Tuning a nanobody against a bacterial ASCH domain protein

The target is a bacterial ASCH domain-containing protein: MVAYNFKPQFAGPVERGEKTQTIRRTGKRRHARPGDTLQLYTGMRTKSCRLLALVKCSNTWAIEIRPDGRVYLDGELLNDVDQVQQLVQDDGFGDIPEFLWFFCPASEHFKGVLIKWEALDDA

The starting nanobody, numbered sequentially along its chain, is: EVQLVESGGGLVQAGGSLRLSCAASGSFIISKFVGWYRQAPGKQRVVVASIFPMEIGFYSNSVKGRFTISRDNAKNTVYLQMNSLKPEDTAVYYCWLFTGKRESYWGQGTQVTVSS

In silico complex, binder last:
């Protein structure tokens, strides 16, 4: 069971099931694996903390985002700009420059995990 | 401060060719990530092509084999060569540049109209 916090601008889309993925920086805590239950929050560790959804992790990929525009999933370059655009849109950005602006603000490589989820099964 | 100036749009018949230009000032494009989006009337803008710093371009499937992105470092200009144009290529084409330090720039757009 893994918890993730979302900025207010993403809370609505997550809660409505419109946003079904997140990209998180590699750190000390382990990230979700396929099959894990995810607790999705906004305002985590504040008095306005709210559970947005309980979901199931369906897939994860190691992701590297370079300030030169290259994006790698599990060490493989996305060599189709349509694939890059789709990833950008699925993560809640309108275009590639906006995505790079967010993830590579200081001209450093971003390394992390792309985490995708689906609704919990009834059974 | 970077400025991008697009040119080369216009009216062309299906099967024809155009070359769009994106001239930059205030930054060298050879070291930047540069690309093109297009937006048809009443539709969301879509990606067309990009060129990595110091390297070759890569393309949307809708334009592969027909469009080529390139640069001329002496003129600090990126080109989009568009061949075998189709009516569905009709759009405003926008050049953009990402500096790699939380700065991105867009041109004002150039209209491409492909008549059948």
């Amino acid at each position: 069971m893994v918890a993730y916090n979302f900025k207010p601008q993403f809370a609505g889309p997550v809660e409505r099931g419109e946003k079904t993925q997140t990209i998180r920086r590699t750190g000390k805590r382990r990230h979700a694996r396929p099959g894990d239950t995810l607790q999705l929050y906004t305002g985590m560790r504040t008095k306005s903390c709210r559970l947005l959804a309980l979901v199931k992790c369906s897939n994860t990929w190691a992701i590297e985002i370079r300030p030169d525009g290259r994006v790698y999933l599990d060490g493989e370059l996305l060599n189709d700009v349509d694939q890059v655009q789709q990833l950008v849109q699925d993560d809640g950005f309108g275009d590639i420059p906006e995505f790079l602006w967010f993830f590579c603000p200081a001209s450093e490589h971003f390394k992390g995990v792309l985490i995708k989820w689906e609704a919990l099964d009834d059974a | 401060e970077v400025q991008l100036v697009e040119s080369g749009g216009g009216l062309v018949q299906a099967g024809g060719s155009l070359r769009l230009s994106c001239a930059a000032s205030g930054s060298f494009i050879i070291s930047k990530f540069v690309g093109w989006y297009r937006q048809a009337p009443g539709k969301q803008r879509v990606v067309v092509a990009s060129i990595f710093p110091m390297e070759i371009g890569f393309y949307s499937n809708s334009v592969k084999g027909r469009f080529t992105i390139s640069r001329d470092n002496a003129k600090n200009t990126v080109y989009l060569q568009m061949n075998s144009l189709k009516p569905e290529d009709t759009a405003v084409y926008y050049c953009w540049l990402f500096t790699g330090k939380r700065e991105s720039y867009w041109g004002q757009g150039t209209q491409v109209t492909v008549s059948s």

All structures and binding outcomes here are computational predictions, and none has been measured.

The first design makes the substitution G100D in CDR3 of the nanobody, where the backbone of Gly100 hydrogen bonds to the target's Ser107. It ranks lower than the starting sequence, which remains the baseline. The model cannot place this variant reliably, but a backbone lying so close to the target may leave little room for a side chain.

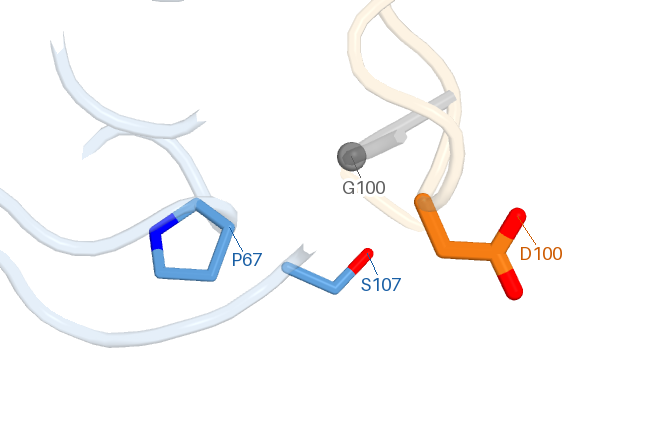
G100D laid onto the earlier pose near Pro67 and Ser107, with the old residue gray, the new one orange and the target's residues blue. Here and below, any dashes link polar atoms that lie close in one sampled model; the text follows the consensus of the predictions, so the two can differ.

In CDR2, Phe52 rests against the target's Gly69 and Arg70, and Pro53 against its Asp68. With F52A and P53V together, predicted affinity falls, and no dependable pose emerges. Losing the aromatic surface or the proline's rigidity could each be responsible.

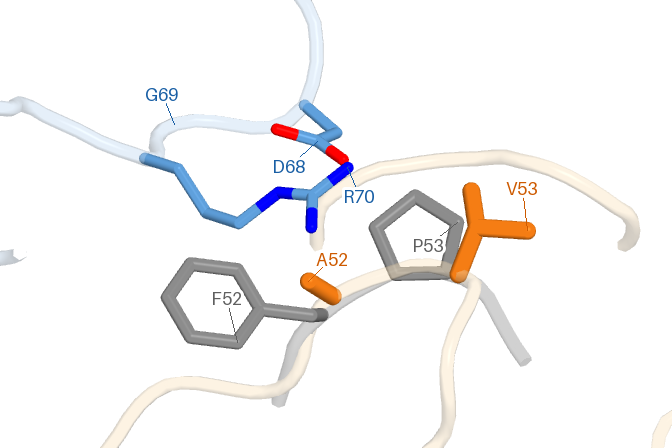
F52A and P53V beside the target's Asp68, Gly69 and Arg70.

W96V and F98I replace two CDR3 aromatics: Trp96 lies on the target's Pro97, and Phe98 sits against its Pro67, Leu100 and Trp101. This design is predicted to bind far worse. Its placement is uncertain, though small branched side chains probably cannot cover this hydrophobic patch as the rings do.

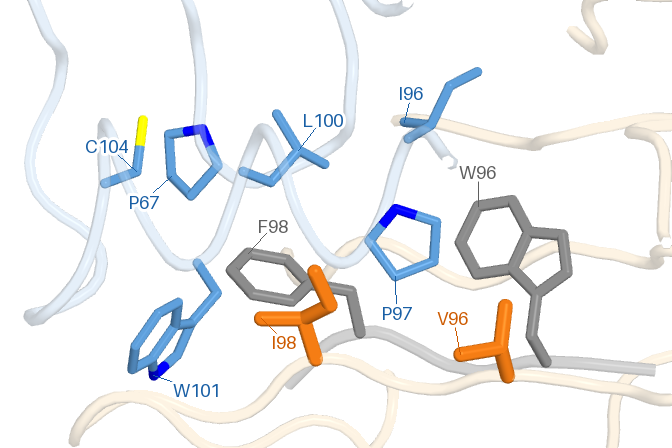
W96V and F98I with the target's Pro67, Pro97, Leu100 and Trp101.

Next come F33Y in CDR1 and F58L in CDR2. Phe33 contacts the target's Asp68, Gly69 and Leu100, while Phe58 covers its Asn79, Asp80 and Val81. The pair ranks higher and becomes the baseline. Tyr33 keeps the same three partners, and Leu58 keeps only Asn79. A hydroxyl may suit the polar edge near Asp68, but the contacts do not explain the gain or show which substitution supplies it.

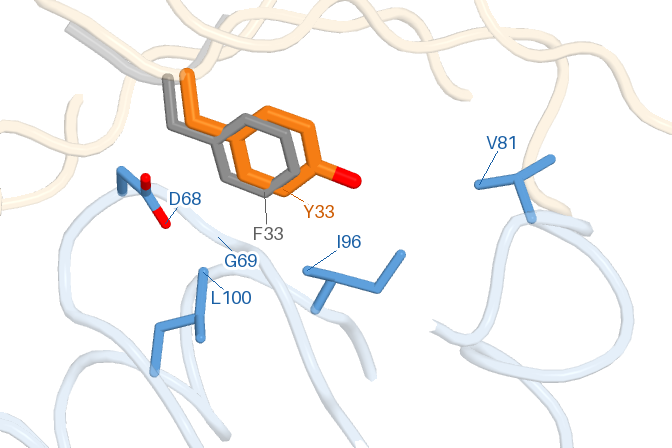
F33Y near the target's Asp68, Gly69 and Leu100.

The following design combines Y59F, F98Y and R102Y. Tyr59 in CDR2 only grazes the target's Asp80 and Val81, and Phe98 occupies its hydrophobic patch. Arg102 in CDR3 leans on the target's Trp101 and Pro105, with a backbone hydrogen bond to Trp101. The result is a predicted loss, without a trustworthy pose. A hydroxyl at position 98 might be unwelcome among nonpolar neighbors, although the other two changes could also contribute.

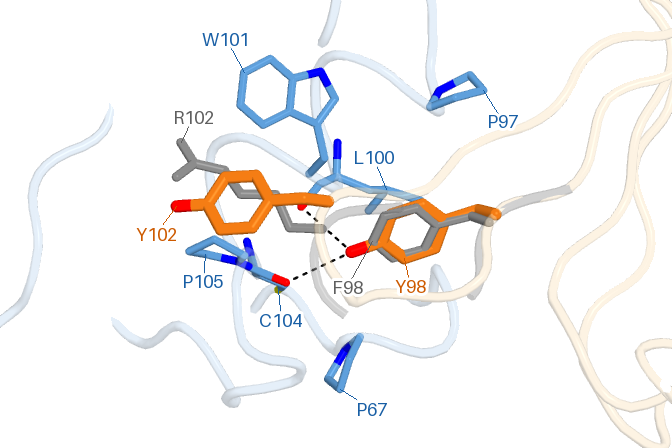
F98Y and R102Y near the target's Pro67, Leu100, Trp101 and Pro105.

Y33K, on its own, replaces the ring that meets the target's Asp68, Gly69 and Leu100. Predicted affinity falls sharply, and the model finds no convincing arrangement. Lysine might seem a natural partner for Asp68, but phenylalanine and tyrosine both fare better, suggesting that a broad ring matters more here than an opposite charge.

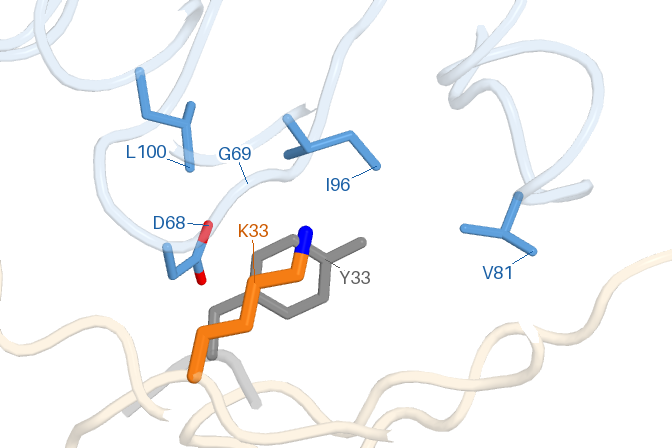
Y33K near the target's Asp68, Gly69 and Leu100.

S50W, P53H and G100E span two loops. Ser50 in CDR2 just reaches the target's Val81, Pro53 contacts its Asp68, and Gly100 bonds to its Ser107. This design ranks lower, and the nanobody settles in a shifted position. Trp50 hydrogen bonds to the backbone of the target's Asp68 and presses against its Ile96 and Leu100, while His53 and Glu100 make only glancing contact. The bonds from position 100 to Ser107 disappear, as does one from framework Tyr37 to the target's Gln85. The new contacts apparently do not repay those lost.

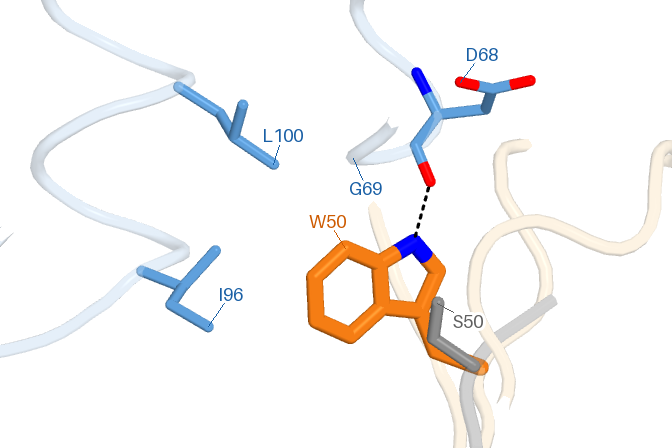
S50W with the target's Asp68, Gly69, Ile96 and Leu100, the old binder laid onto the new pose.

Another design pairs I56Y with G100K. Ile56 in CDR2 has no consistent partner, whereas Gly100 holds the backbone link to the target's Ser107. A large predicted loss follows, with no reliable pose. Crowding at position 100 would fit the earlier results, but the two substitutions are not separated here.

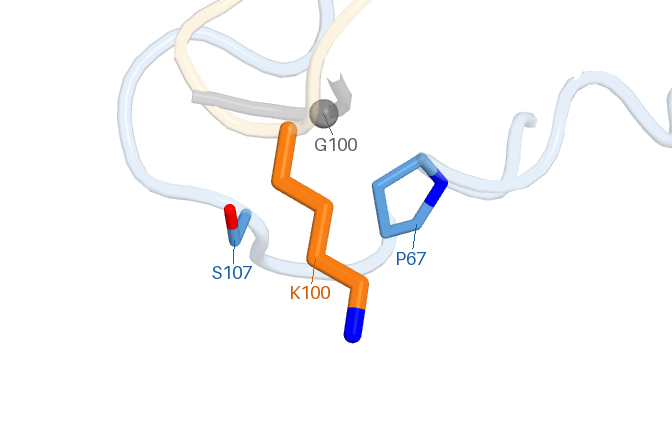
G100K laid onto the earlier pose near the target's Pro67 and Ser107.

K101W changes a CDR3 lysine that brushes the target's Pro105 and Ser107. Predicted affinity is essentially unchanged, so the baseline stays. The new tryptophan rests on the target's Ala106, while a salt bridge between framework Arg45 and the target's Asp95 is lost. The two effects may cancel.

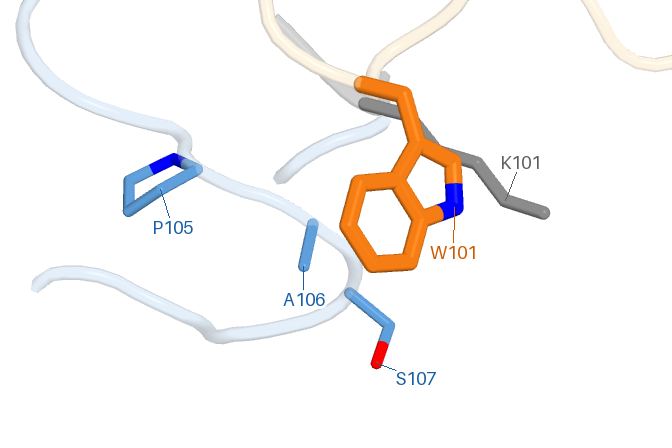
K101W beside the target's Pro105, Ala106 and Ser107.

F98M alters only the ring that sits against the target's Pro67, Leu100 and Trp101. It is expected to hurt badly, and the complex cannot be modelled with confidence. Methionine is hydrophobic too, so the site probably needs the flat, rigid shape of phenylalanine as well as its nonpolar character.

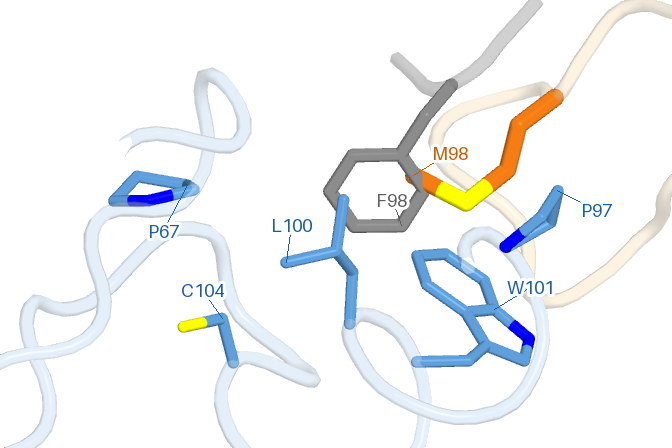
F98M among the target's Pro67, Pro97, Leu100 and Trp101.

K101L returns to the lysine at the fringe of the target's Pro105 and Ser107. It ranks about level with the baseline and is not kept. Leucine skims the same two residues. With lysine, tryptophan and leucine all comparable, this side chain seems to contribute little in the current pose.

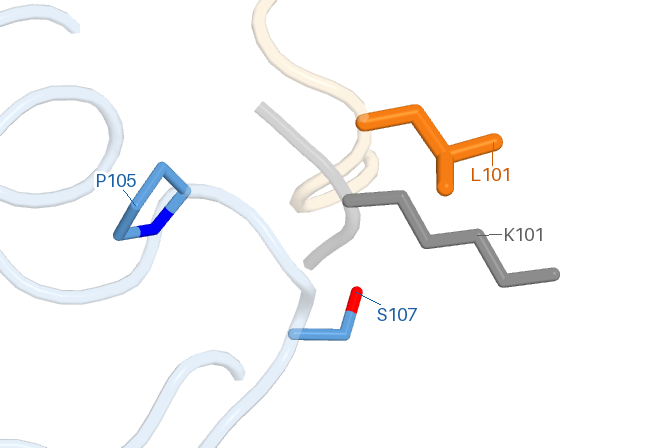
K101L beside the target's Pro105 and Ser107.

F52S and F98N put small polar residues in place of the ring on the target's Gly69 and Arg70 and the ring on its Pro67, Leu100 and Trp101. The design ranks far lower and has no well-defined pose. That fits a need for aromatic packing, though the change at position 98 might be enough by itself.

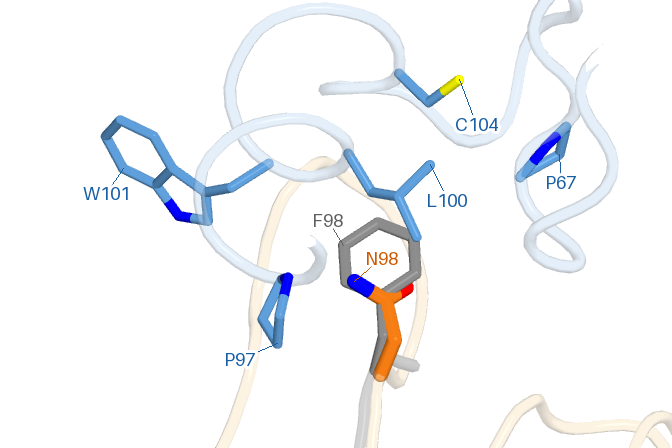
F98N laid onto the earlier pose near the target's Pro67, Leu100 and Trp101.

P53E, L58H and G100S alter residues that contact the target's Asp68, Asn79 and Ser107, respectively. The combination is predicted to bind much worse, and its position is unresolved. Glutamate could repel Asp68, histidine is more polar than leucine, and serine could crowd position 100, but none can be singled out.

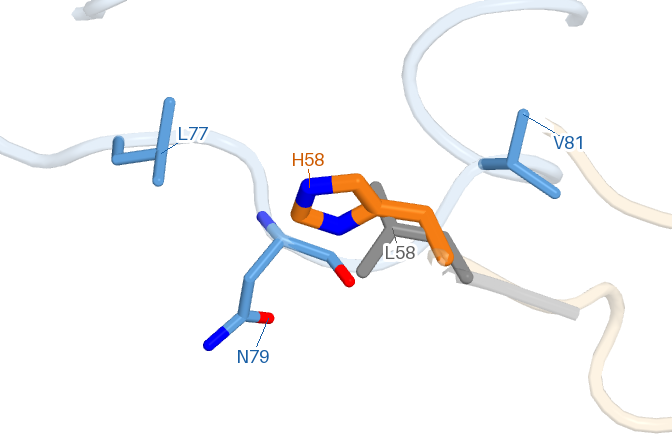
L58H near the target's Leu77, Asn79 and Val81.

I56Y now appears with K101P and R102G. Ile56 has no regular contact, Lys101 grazes the target's Pro105 and Ser107, and Arg102 packs against its Trp101 and Pro105 while bonding to Trp101 through the backbone. Predicted affinity rises substantially, and all three substitutions enter the baseline. The pose shifts: Tyr56 lies on the target's Gly69 and Arg70, Pro101 meets its Trp101, and Gly102 lightly touches its Glu98. Tyr33 trades its former partners for the target's Ile96 and Pro97, and Phe52 picks up Asp68.

Proline and glycine may reshape CDR3 to permit this fit, while tyrosine gives CDR2 another ring to lay on the target. The credit belongs to the set, especially as I56Y also appeared in a design that ranked far lower.

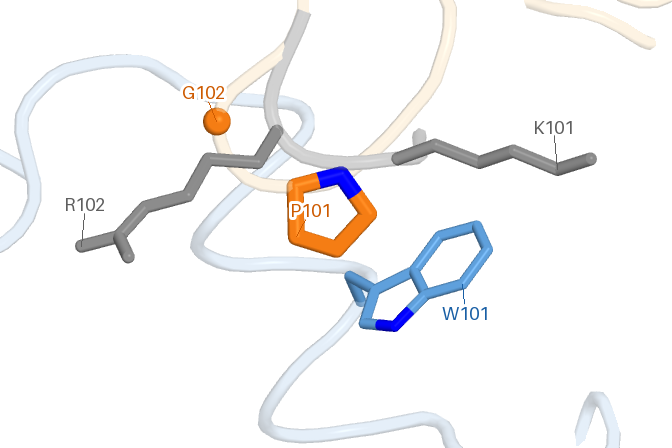
K101P and R102G near the target's Trp101, the old binder laid onto the new pose.

G57T changes a CDR2 glycine with no persistent target contact. It brings a predicted gain and is carried forward. Threonine has no steady partner either, so contacts do not account for the result. It may stiffen the backbone between Tyr56 and Leu58.

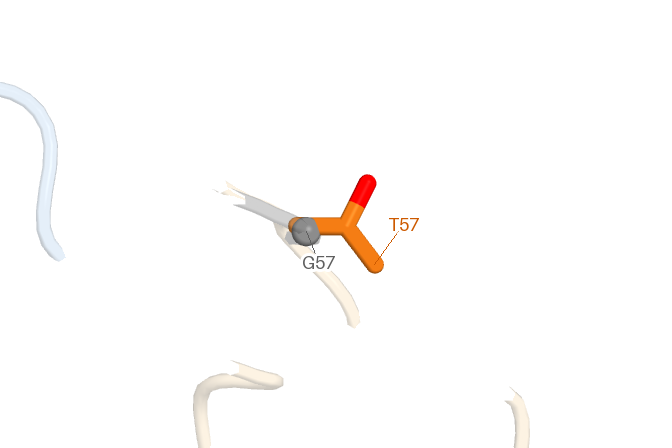
G57T, with no target residue close enough to be drawn.

G100K is then tried on this baseline, where Gly100 no longer has a consistent contact. Predicted affinity holds about steady, and glycine is retained. The lysine merely brushes the target's Trp101. The earlier apparent need for glycine probably belonged to the old pose and its bonds to Ser107.

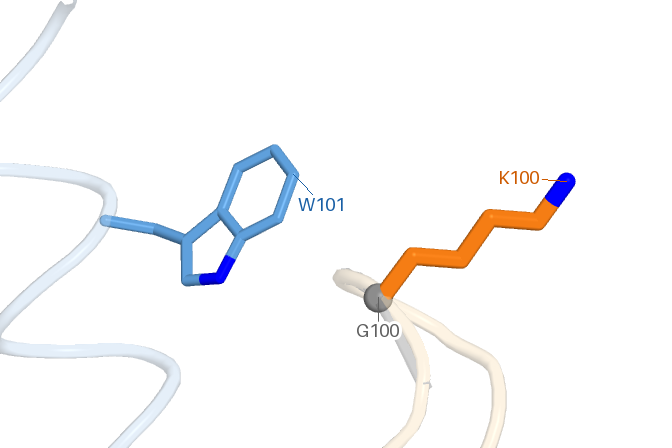
G100K near the target's Trp101.

The best design overall carries F33Y, I56Y, G57T, F58L, K101P and R102G. It ranks far higher than the start, and its interface is predicted with confidence.

Its sequence is: EVQLVESGGGLVQAGGSLRLSCAASGSFIISKYVGWYRQAPGKQRVVVASIFPMEYTLYSNSVKGRFTISRDNAKNTVYLQMNSLKPEDTAVYYCWLFTGPGESYWGQGTQVTVSS

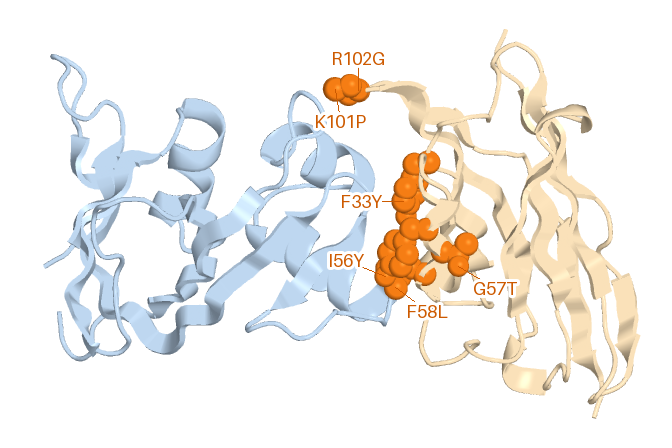
The final complex, with the target pale blue, the binder pale orange and the side chains that differ from the start as orange spheres.

The predictions favor a binder that covers the target's Ile96, Pro97 and Leu100 with aromatic rings, supplied by Tyr33, Phe52, Trp96 and Phe98. Phe52, Met54 and Tyr56 cover the target's stretch from Pro67 to Arg70. Around the target's Val81, the favored arrangement mixes nonpolar packing from Val47 and Leu58 with hydrogen bonds: the Tyr59 backbone to Val81, Ser60 to Asp82, Asn61 to Asp80 and Lys64 to the Asn79 backbone. In CDR3, the preferred combination sets Pro101 against the target's Trp101 and lets the Gly102 backbone bond to its Glu98, while threonine at CDR2 position 57 is expected to help indirectly.

The clearest things to avoid are lysine at binder position 33 and the replacement of Phe98, although both were tried only before the pose changed. Designs that shrink Phe52 or Trp96 or replace Pro53 also rank lower, always alongside other substitutions. Binder position 100 seems to need glycine while it lies against the target's Ser107, and is predicted to tolerate lysine once that contact is gone.